Q: The target is a YhbY family RNA-binding protein from a Tissierellia bacterium: MISGKDRSYLKGLAHNLQPLLHIGKNGLSESFYAEADKILDDHELVKFAILDAADLKAKPTANQVAEALEAEFIQAVGKKFVLYRRSRTLSAADRIRLP

The starting nanobody, numbered sequentially along its chain, is: QVQLQESGGGLVQAGGSLRLSCAASGTISRFFLMGWYRQAPGKERELVAGIFRGGATIYADSVKSRFTISRDNAKNTVYLQMNSLKPEDTAVYYCAARVSLRDDYDYWGQGTQVTVSS

Computed backbone of the complex, before any changes:
């Protein structure tokens, strides 16, 4: 669980992120969850984009994905959302340092 | 090691219901994801339903709203309630469990046959 200060810091970092994952017509499939889990472990702070074909709303989708992957919800804006999860595979030098 | 044993399969007419159980020989609360897969003859094994450690669920589109996965950690058992069964649901159903999404599934049951007649 991250603090409100940590969440605000991560929101700032997320401003310049490009989406690393897109959610399309297949929605929240097992393959999506496996890919999202790996990318969260590689990058810790990840922006997702929901394509129109998915017919999904950002905040409910973000909460569902965060609950499933044991990640922190950071923000949802438009059809994009950002999650954070401390990596179990990155070295301390490569992990995001929280204030 | 954990062993998974399915039960509750059988022959049922279309529109009917079955409840599958997957009893584990050990503690299931440590598995990141447990679920049900099915395989019909000549087809690849596919996810039917899964339940994450935190309680979130995932369903194949073809079974959404008809099937419900649930878990009882005290009994080390996962259930699949299957309603409104269709002939295309005919398959061998397998229980599976994994500690991580990064690795292959750690444990599989031997499977239970579900046959839905028209």
């Amino acid at each position: 669980m991250i603090s409100g200060k940590d969440r605000s810091y991560l929101k700032g970092l997320a401003h310049n992120l490009q989406p690393l994952l897109h959610i399309g017509k297949n929605g929240l499939s097992e393959s999506f969850y496996a890919e999202a889990d790996k990318i969260l472990d590689d990058h810790e702070l990840v922006k997702f984009a929901i394509l129109d074909a998915a017919d999904l709303k950002a905040k409910p989708t973000a909460n569902q994905v965060a609950e499933a992957l044991e990640a922190e919800f950071i923000q949802a804006v438009g059809k994009k959302f950002v999650l954070y999860r401390r990596s179990r595979t990155l070295s301390a030098a490569d992990r995001i340092r929280l204030p | 090691q954990v062993q998974l044993q399915e039960s509750g399969g059988g022959l049922v007419q279309a529109g009917g219901s079955l409840r599958l159980s997957c009893a584990a020989s050990g503690t299931i609360s440590r598995f990141f994801l447990m679920g049900w897969y099915r395989q019909a003859p000549g087809k690849e094994r596919e996810l039917v339903a899964g339940i994450f450690r935190g309680g979130a669920t995932i369903y194949a589109d073809s079974v959404k709203s008809r099937f419900t996965i649930s878990r009882d950690n005290a009994k080390n058992t996962v259930y699949l309630q299957m309603n409104s069964l269709k002939p295309e649901d005919t398959a061998v159903y397998y229980c599976a469990a994994r500690v991580s999404l990064r690795d292959d599934y750690d444990y599989w049951g031997q499977g239970t046959q579900v046959t839905v007649s028209s």

A: Every structure and outcome here is a computed prediction, with no experiment to confirm it.

Q: Compared with the starting design, does F52V improve binding?

A: No, predicted binding declines, so the start remains the incumbent. In CDR2, Phe52 rests against the target's Tyr33 and Ala68. Valine reaches only Tyr33, and neighboring contacts shift, suggesting that the ring helps seat the loop.

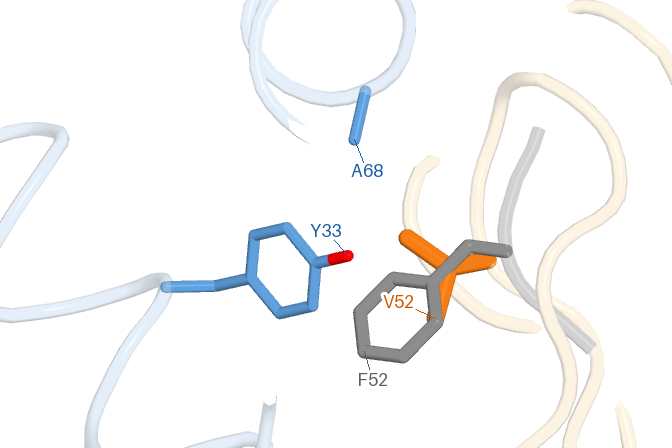
F52V beside target Tyr33 and Ala68, with the old side chain overlaid in gray, the new one orange and the target blue. In every panel, a dashed line is a polar contact in that particular model; only those that persist from model to model count as bonds in the text.

Q: I'm worried L101F might wreck binding. Should I be?

A: No, it is predicted to enhance it, and this becomes the incumbent. Both side chains at this CDR3 position meet the target's Tyr33, Ala34 and Asp37. The larger ring may cover that helical surface better, although binder Arg98 loses its salt bridge to target Glu30.

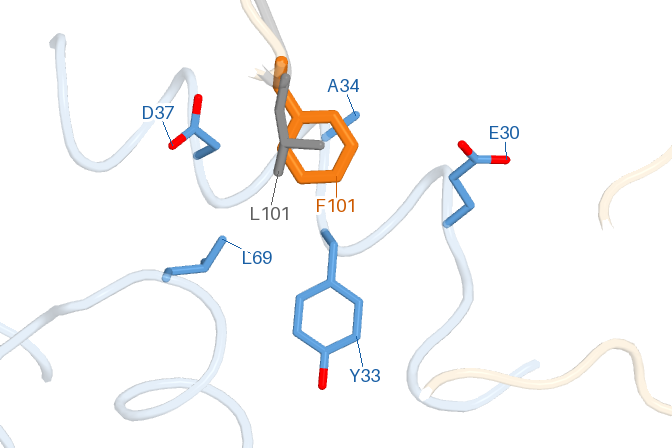
L101F with target Tyr33, Ala34 and Asp37.

Q: Is binding impaired by F32R?

A: Yes, it is impaired in the model, and the swap is dropped. Phe32 in CDR1 lies against the target's Leu69 and Glu70. Arginine instead pairs with target Asp37 but approaches the like-charged Arg85, while binder Phe101 loses touch with target Tyr33. The new salt bridge apparently cannot compensate here.

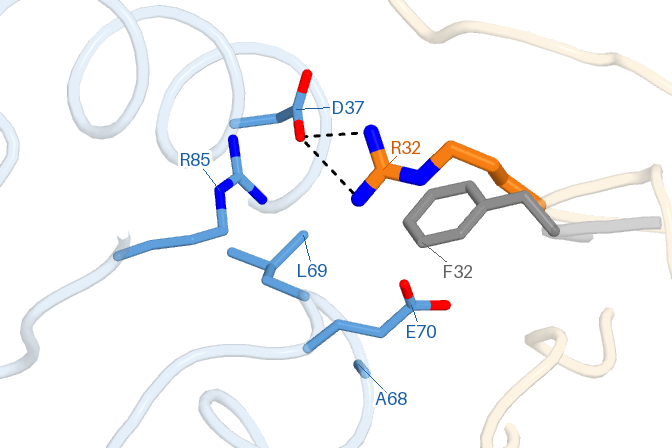
F32R with target Asp37, Leu69, Glu70 and Arg85.

Q: I need a binder at least as good as the incumbent. Does the variant with F52L, F101R and R102H clear that bar?

A: No, it is predicted to fall far short, with no reliable placement on the target. It removes both rings that meet target Tyr33, along with binder Arg102's salt bridge to target Asp41. The blame cannot be divided among them.

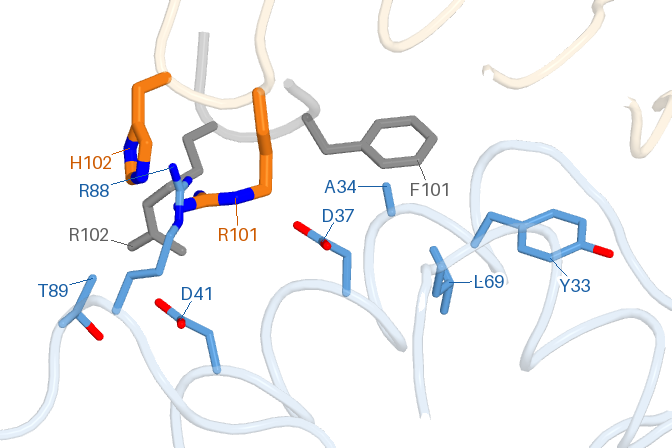
F101R and R102H overlaid on the earlier pose, near target Tyr33, Asp37 and Asp41.

Q: Claim: the F32K variant and the incumbent bind about equally. True or false?

A: False; the variant is predicted to bind far worse. Like arginine, lysine trades the target's Leu69 and Glu70 for a salt bridge to Asp37, close to Arg85. Binder Phe101 again leaves target Tyr33, and binder Ile58 leaves target Ser29. A positive charge seems to fit poorly in this version of the interface.

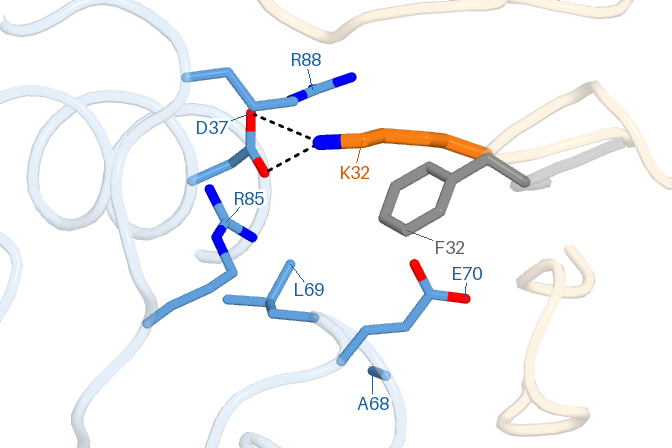
F32K with target Asp37, Leu69, Glu70 and Arg85.

Q: Do F52S, G54S and I58V together improve on the incumbent?

A: No, predicted binding declines sharply, and the model cannot settle on a complex. In CDR2, Gly54 only grazes target Glu67, but Ile58 covers target Ser29, Glu30 and Tyr33. Shrinking both Ile58 and Phe52 plausibly strips away too much nonpolar surface.

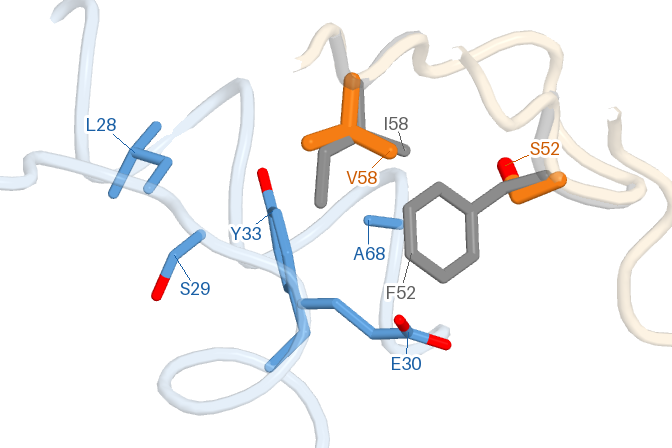
I58V and F52S overlaid on the earlier pose, near target Ser29, Glu30, Tyr33 and Ala68.

Q: Should I worry that F32H might wreck binding?

A: Yes, binding is predicted to worsen greatly. Histidine keeps a ring, but a smaller, more polar one, which may suit target Leu69 less well. With no dependable structure, the cause stays uncertain.

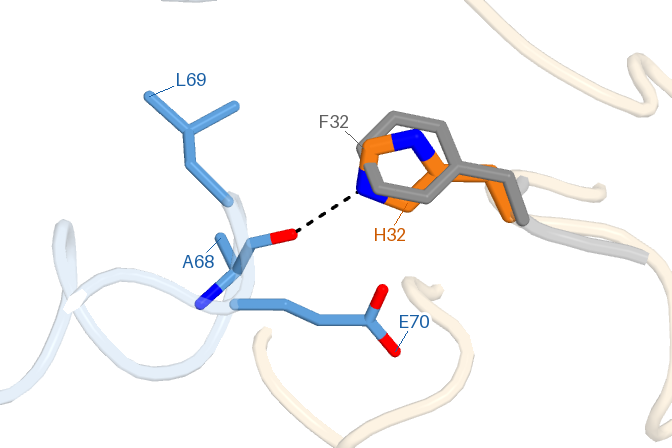
F32H with target Ala68, Leu69 and Glu70.

Q: Is binding impaired by combining S29F, F32K and F101L?

A: Not at all; it is predicted to be enhanced, making this the incumbent. Binder position 29 has no steady target contact before or after. Lys32 gives up target Leu69 and Glu70 and sits near the like-charged Arg88, while the restored Leu101 touches only target Asp37. Elsewhere, binder Thr57 gains a backbone hydrogen bond to Gln64, Arg98 regains Glu30, and Arg102 reaches Ala34.

No single swap earns the credit, and the contacts do not fully explain the gain. Since F32K fares badly alone, its effect seems to depend on its companions.

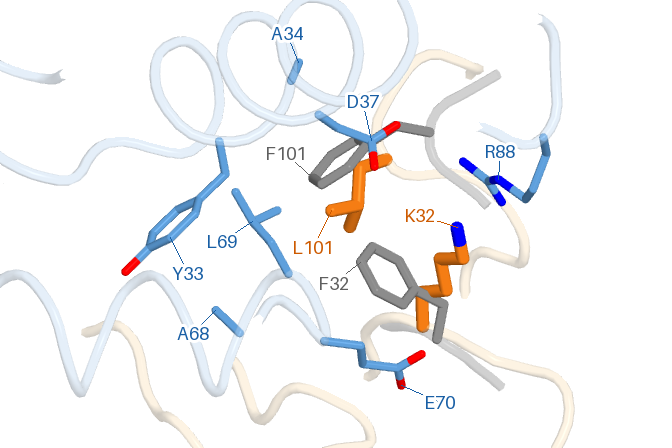
F101L and F32K with target Tyr33, Asp37, Leu69, Glu70 and Arg88.

Q: I need to at least match that design. Does G54R clear the bar?

A: Yes, it surpasses it in the prediction and becomes the incumbent. Gly54 merely brushes the target's Glu67 and Glu70. Arginine lies along Glu70 and forms a salt bridge with it, probably supplying both the reach and the charge this acidic spot favors.

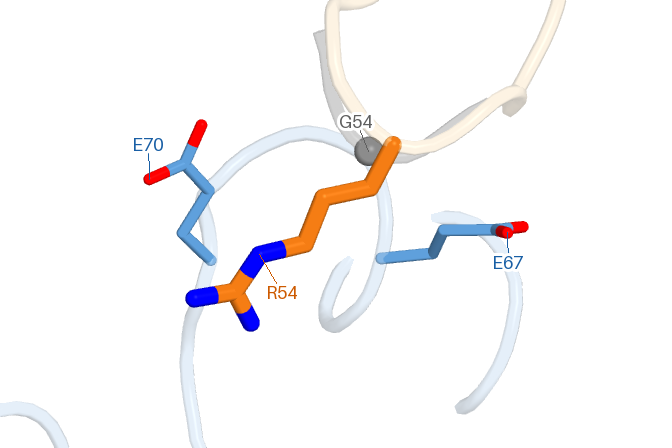
G54R with target Glu67 and Glu70.

Q: Claim: the R53Y variant and the incumbent bind about equally. True or false?

A: False; the variant is expected to bind worse. Arg53 in CDR2 also pairs with target Glu70, which tyrosine hardly reaches. Binder Arg30 picks up a salt bridge to that glutamate, but apparently is no full substitute.

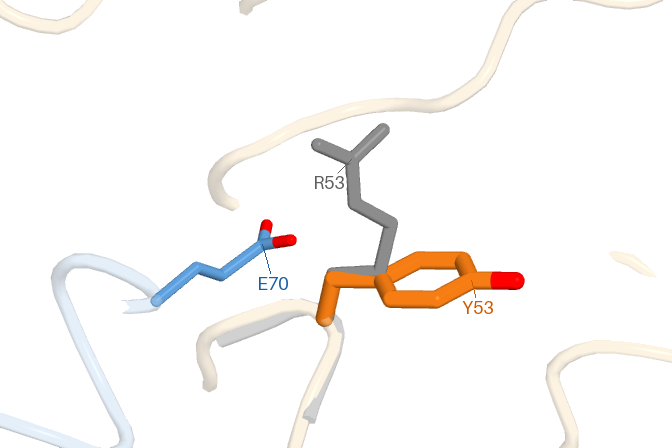
R53Y with target Glu70.

Q: Against the incumbent, do F52M, R53Q and R102N improve binding?

A: No, computed binding declines steeply, leaving no trustworthy complex. Besides losing the Phe52 ring, the binder gives up Arg53's salt bridge to target Glu70 and Arg102's to Asp37 and Asp41. Neutral amides cannot replace that charge pairing, though the swaps are not separated here.

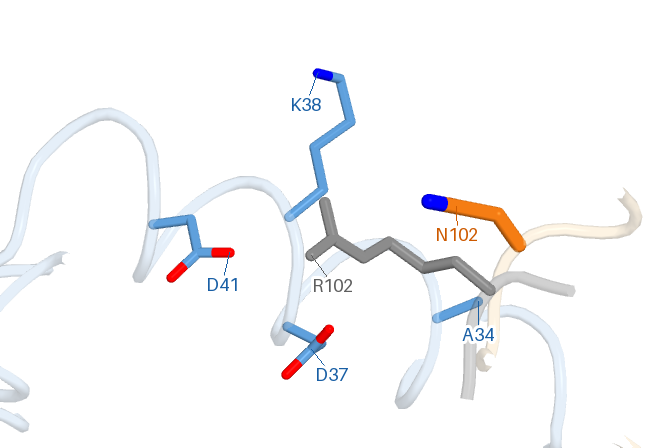
R102N with target Ala34, Asp37, Lys38 and Asp41.

Q: I'm worried F52M alone might wreck binding. Should I be?

A: Yes, binding is predicted to worsen greatly. Methionine still meets target Tyr33 and Ala68, but binder Ala56 loses target Glu67, and binder Thr57 loses its hydrogen bond to Gln64. A flexible chain may brace CDR2 less well than a flat ring.

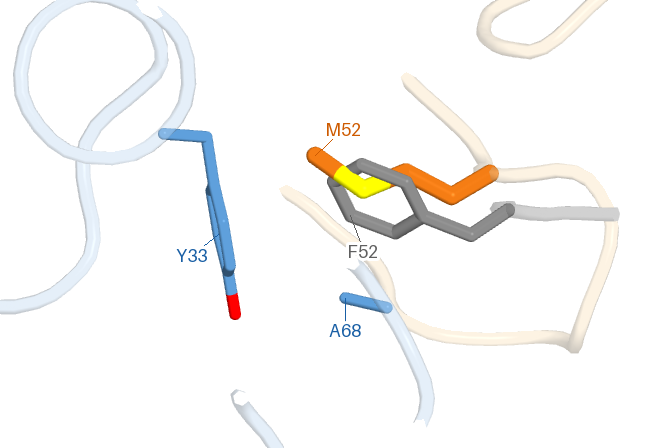
F52M with target Tyr33 and Ala68.

Q: Is binding impaired by F52D?

A: Yes, severely in the model, which finds no convincing arrangement. Aspartate would put a short, charged group where the ring meets target Tyr33 and Ala68, probably a poor match for a nonpolar patch with acidic neighbors.

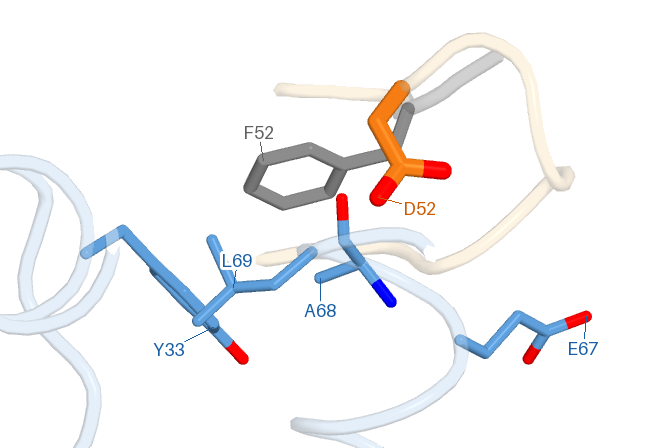
F52D overlaid on the earlier pose, near target Tyr33, Glu67, Ala68 and Leu69.

Q: Does the variant with A56D, I58V and Y105W at least match the incumbent?

A: No, it is predicted to fall far short, without a credible bound structure. Binder Ala56 nestles against target Glu67 and Ala68, where aspartate could be repelled. Valine trims binder Ile58, and tryptophan lacks the hydroxyl with which Tyr105 in CDR3 likely bonds to target Glu30. Any of these could contribute.

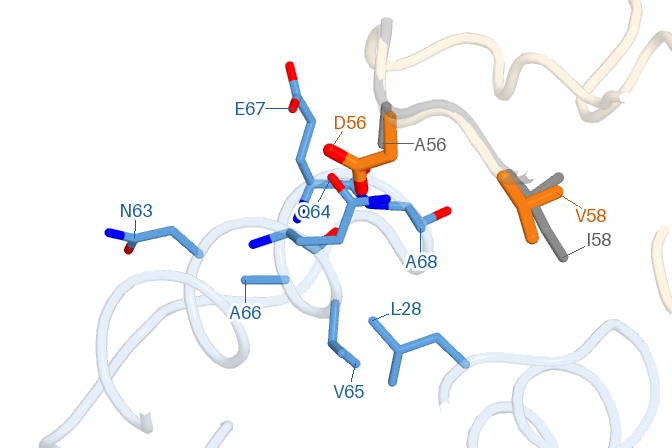
I58V and A56D overlaid on the earlier pose, near target Leu28, Gln64, Glu67 and Ala68.

Q: Claim: the L101E variant and the incumbent bind about equally. True or false?

A: False; the variant is predicted to bind far worse and cannot be placed reliably. Binder Leu101 touches target Asp37, so glutamate would likely bring negative charges together.

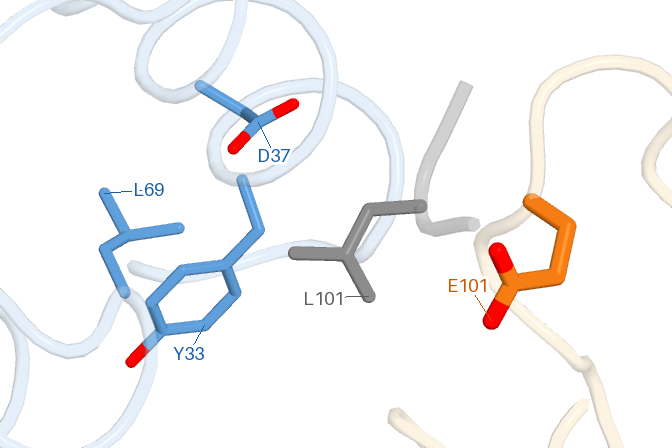
L101E overlaid on the earlier pose, near target Tyr33, Asp37 and Leu69.

Q: Compared with the incumbent, does F52I improve binding?

A: No, predicted binding declines sharply. Isoleucine keeps target Tyr33 and Ala68, yet the binder's Ala56 and Thr57 lose the same contacts as with methionine, and framework Leu47 leaves target Glu30. Shape seems to matter here as well as hydrophobicity.

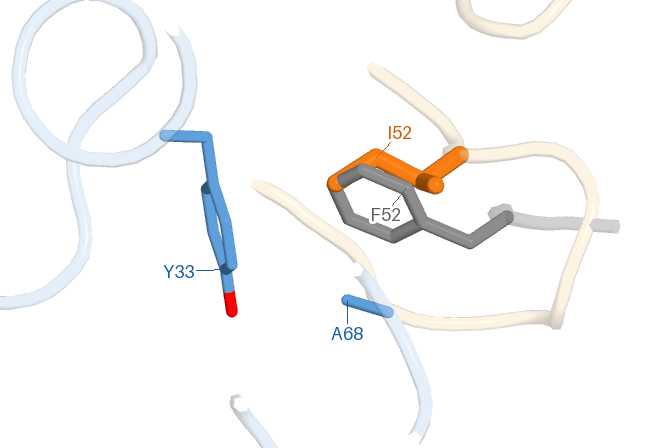
F52I with target Tyr33 and Ala68.

Q: Should I worry about T57Q?

A: No, it seems to leave predicted binding alone, and the incumbent stays. This CDR2 position bonds to target Gln64 through the backbone with either residue, which probably explains the tolerance.

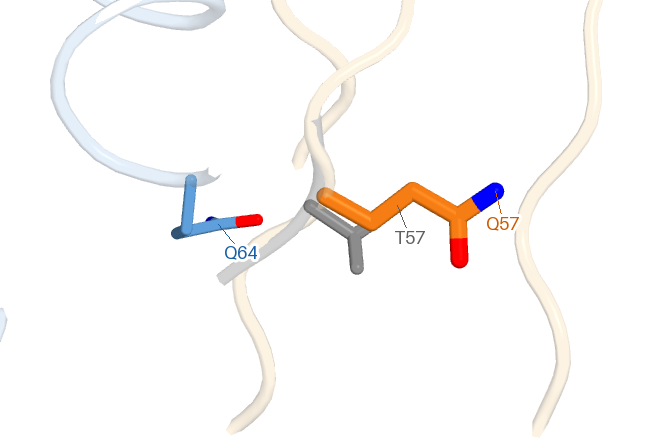
T57Q with target Gln64.

Q: Is binding impaired by R102L?

A: Yes, it is predicted to be impaired. Arg102 in CDR3 stretches along the target's Ala34, Asp37 and Lys38, pairing with Asp37 and Asp41. Leucine retains only Lys38. Binder Lys32 takes up Asp37 but nears target Arg85, and apparently cannot make up the loss.

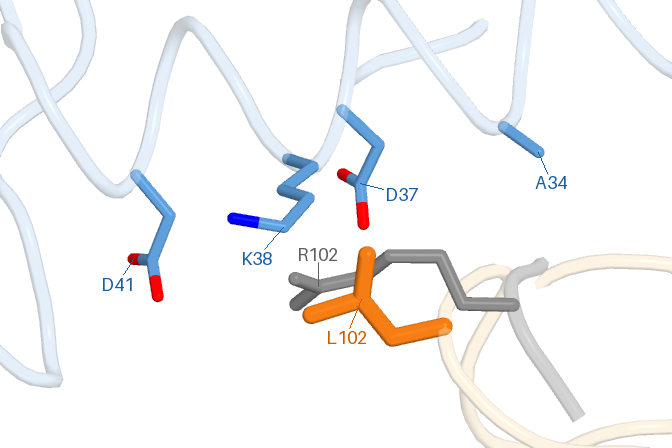
R102L with target Ala34, Asp37, Lys38 and Asp41.

Q: I need something at least as good as the incumbent. Do L33G, F52I and I58F clear that bar?

A: No, the variant is predicted to fall far short, with no well-defined complex. Binder Leu33 in CDR1 only skims target Glu30, while a ring replacing Ile58 might crowd target Ser29 and Tyr33. F52I is very costly alone, so the other swaps cannot be judged.

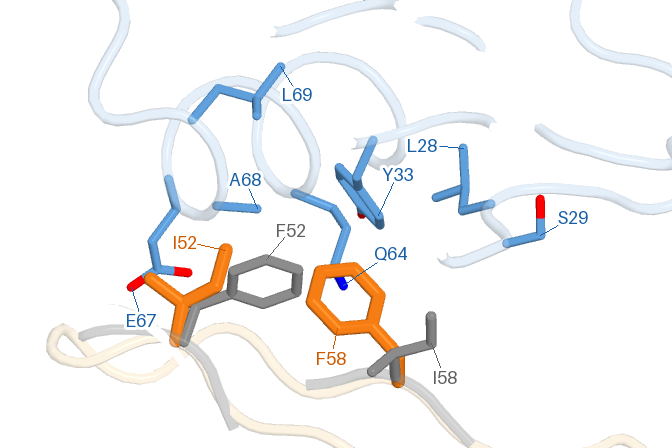
I58F and F52I overlaid on the earlier pose, near target Ser29, Tyr33 and Ala68.

Q: Which design is best overall?

A: The one carrying S29F, F32K and G54R, with Leu101 restored. It has a confidently modelled interface and is predicted to bind far better than the start.

Its sequence is: QVQLQESGGGLVQAGGSLRLSCAASGTIFRFKLMGWYRQAPGKERELVAGIFRRGATIYADSVKSRFTISRDNAKNTVYLQMNSLKPEDTAVYYCAARVSLRDDYDYWGQGTQVTVSS

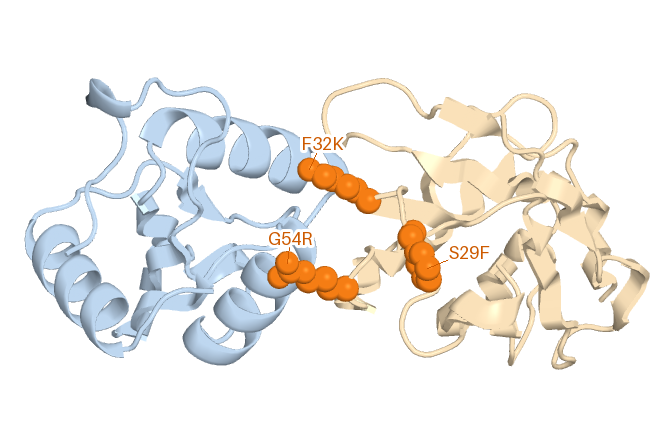
The final complex, with the target pale blue, the binder pale orange and side chains differing from the start as orange spheres.

Q: What does this target want from a binder?

A: The predictions favor a nonpolar center flanked by positive charges. Binder Phe52 meets target Tyr33 and Ala68, and no replacement tried matches its ring. Arg53 and Arg54 pair with target Glu70, and Arg102 with Asp37 and Asp41. Position 101 suits leucine or phenylalanine, while position 57 tolerates glutamine.

The binder's Tyr37, Leu47, Ile58, Arg98 and Tyr105 surround target Glu30, and small Ala56 fits against Glu67 and Ala68, though none is tested alone.

The predictions argue against acidic residues at binder positions 52 and 101, and against neutralizing Arg53 or Arg102. Positive charge does not help everywhere: position 32 lies near the target's Arg85 and Arg88, and lysine is favored there only alongside other swaps.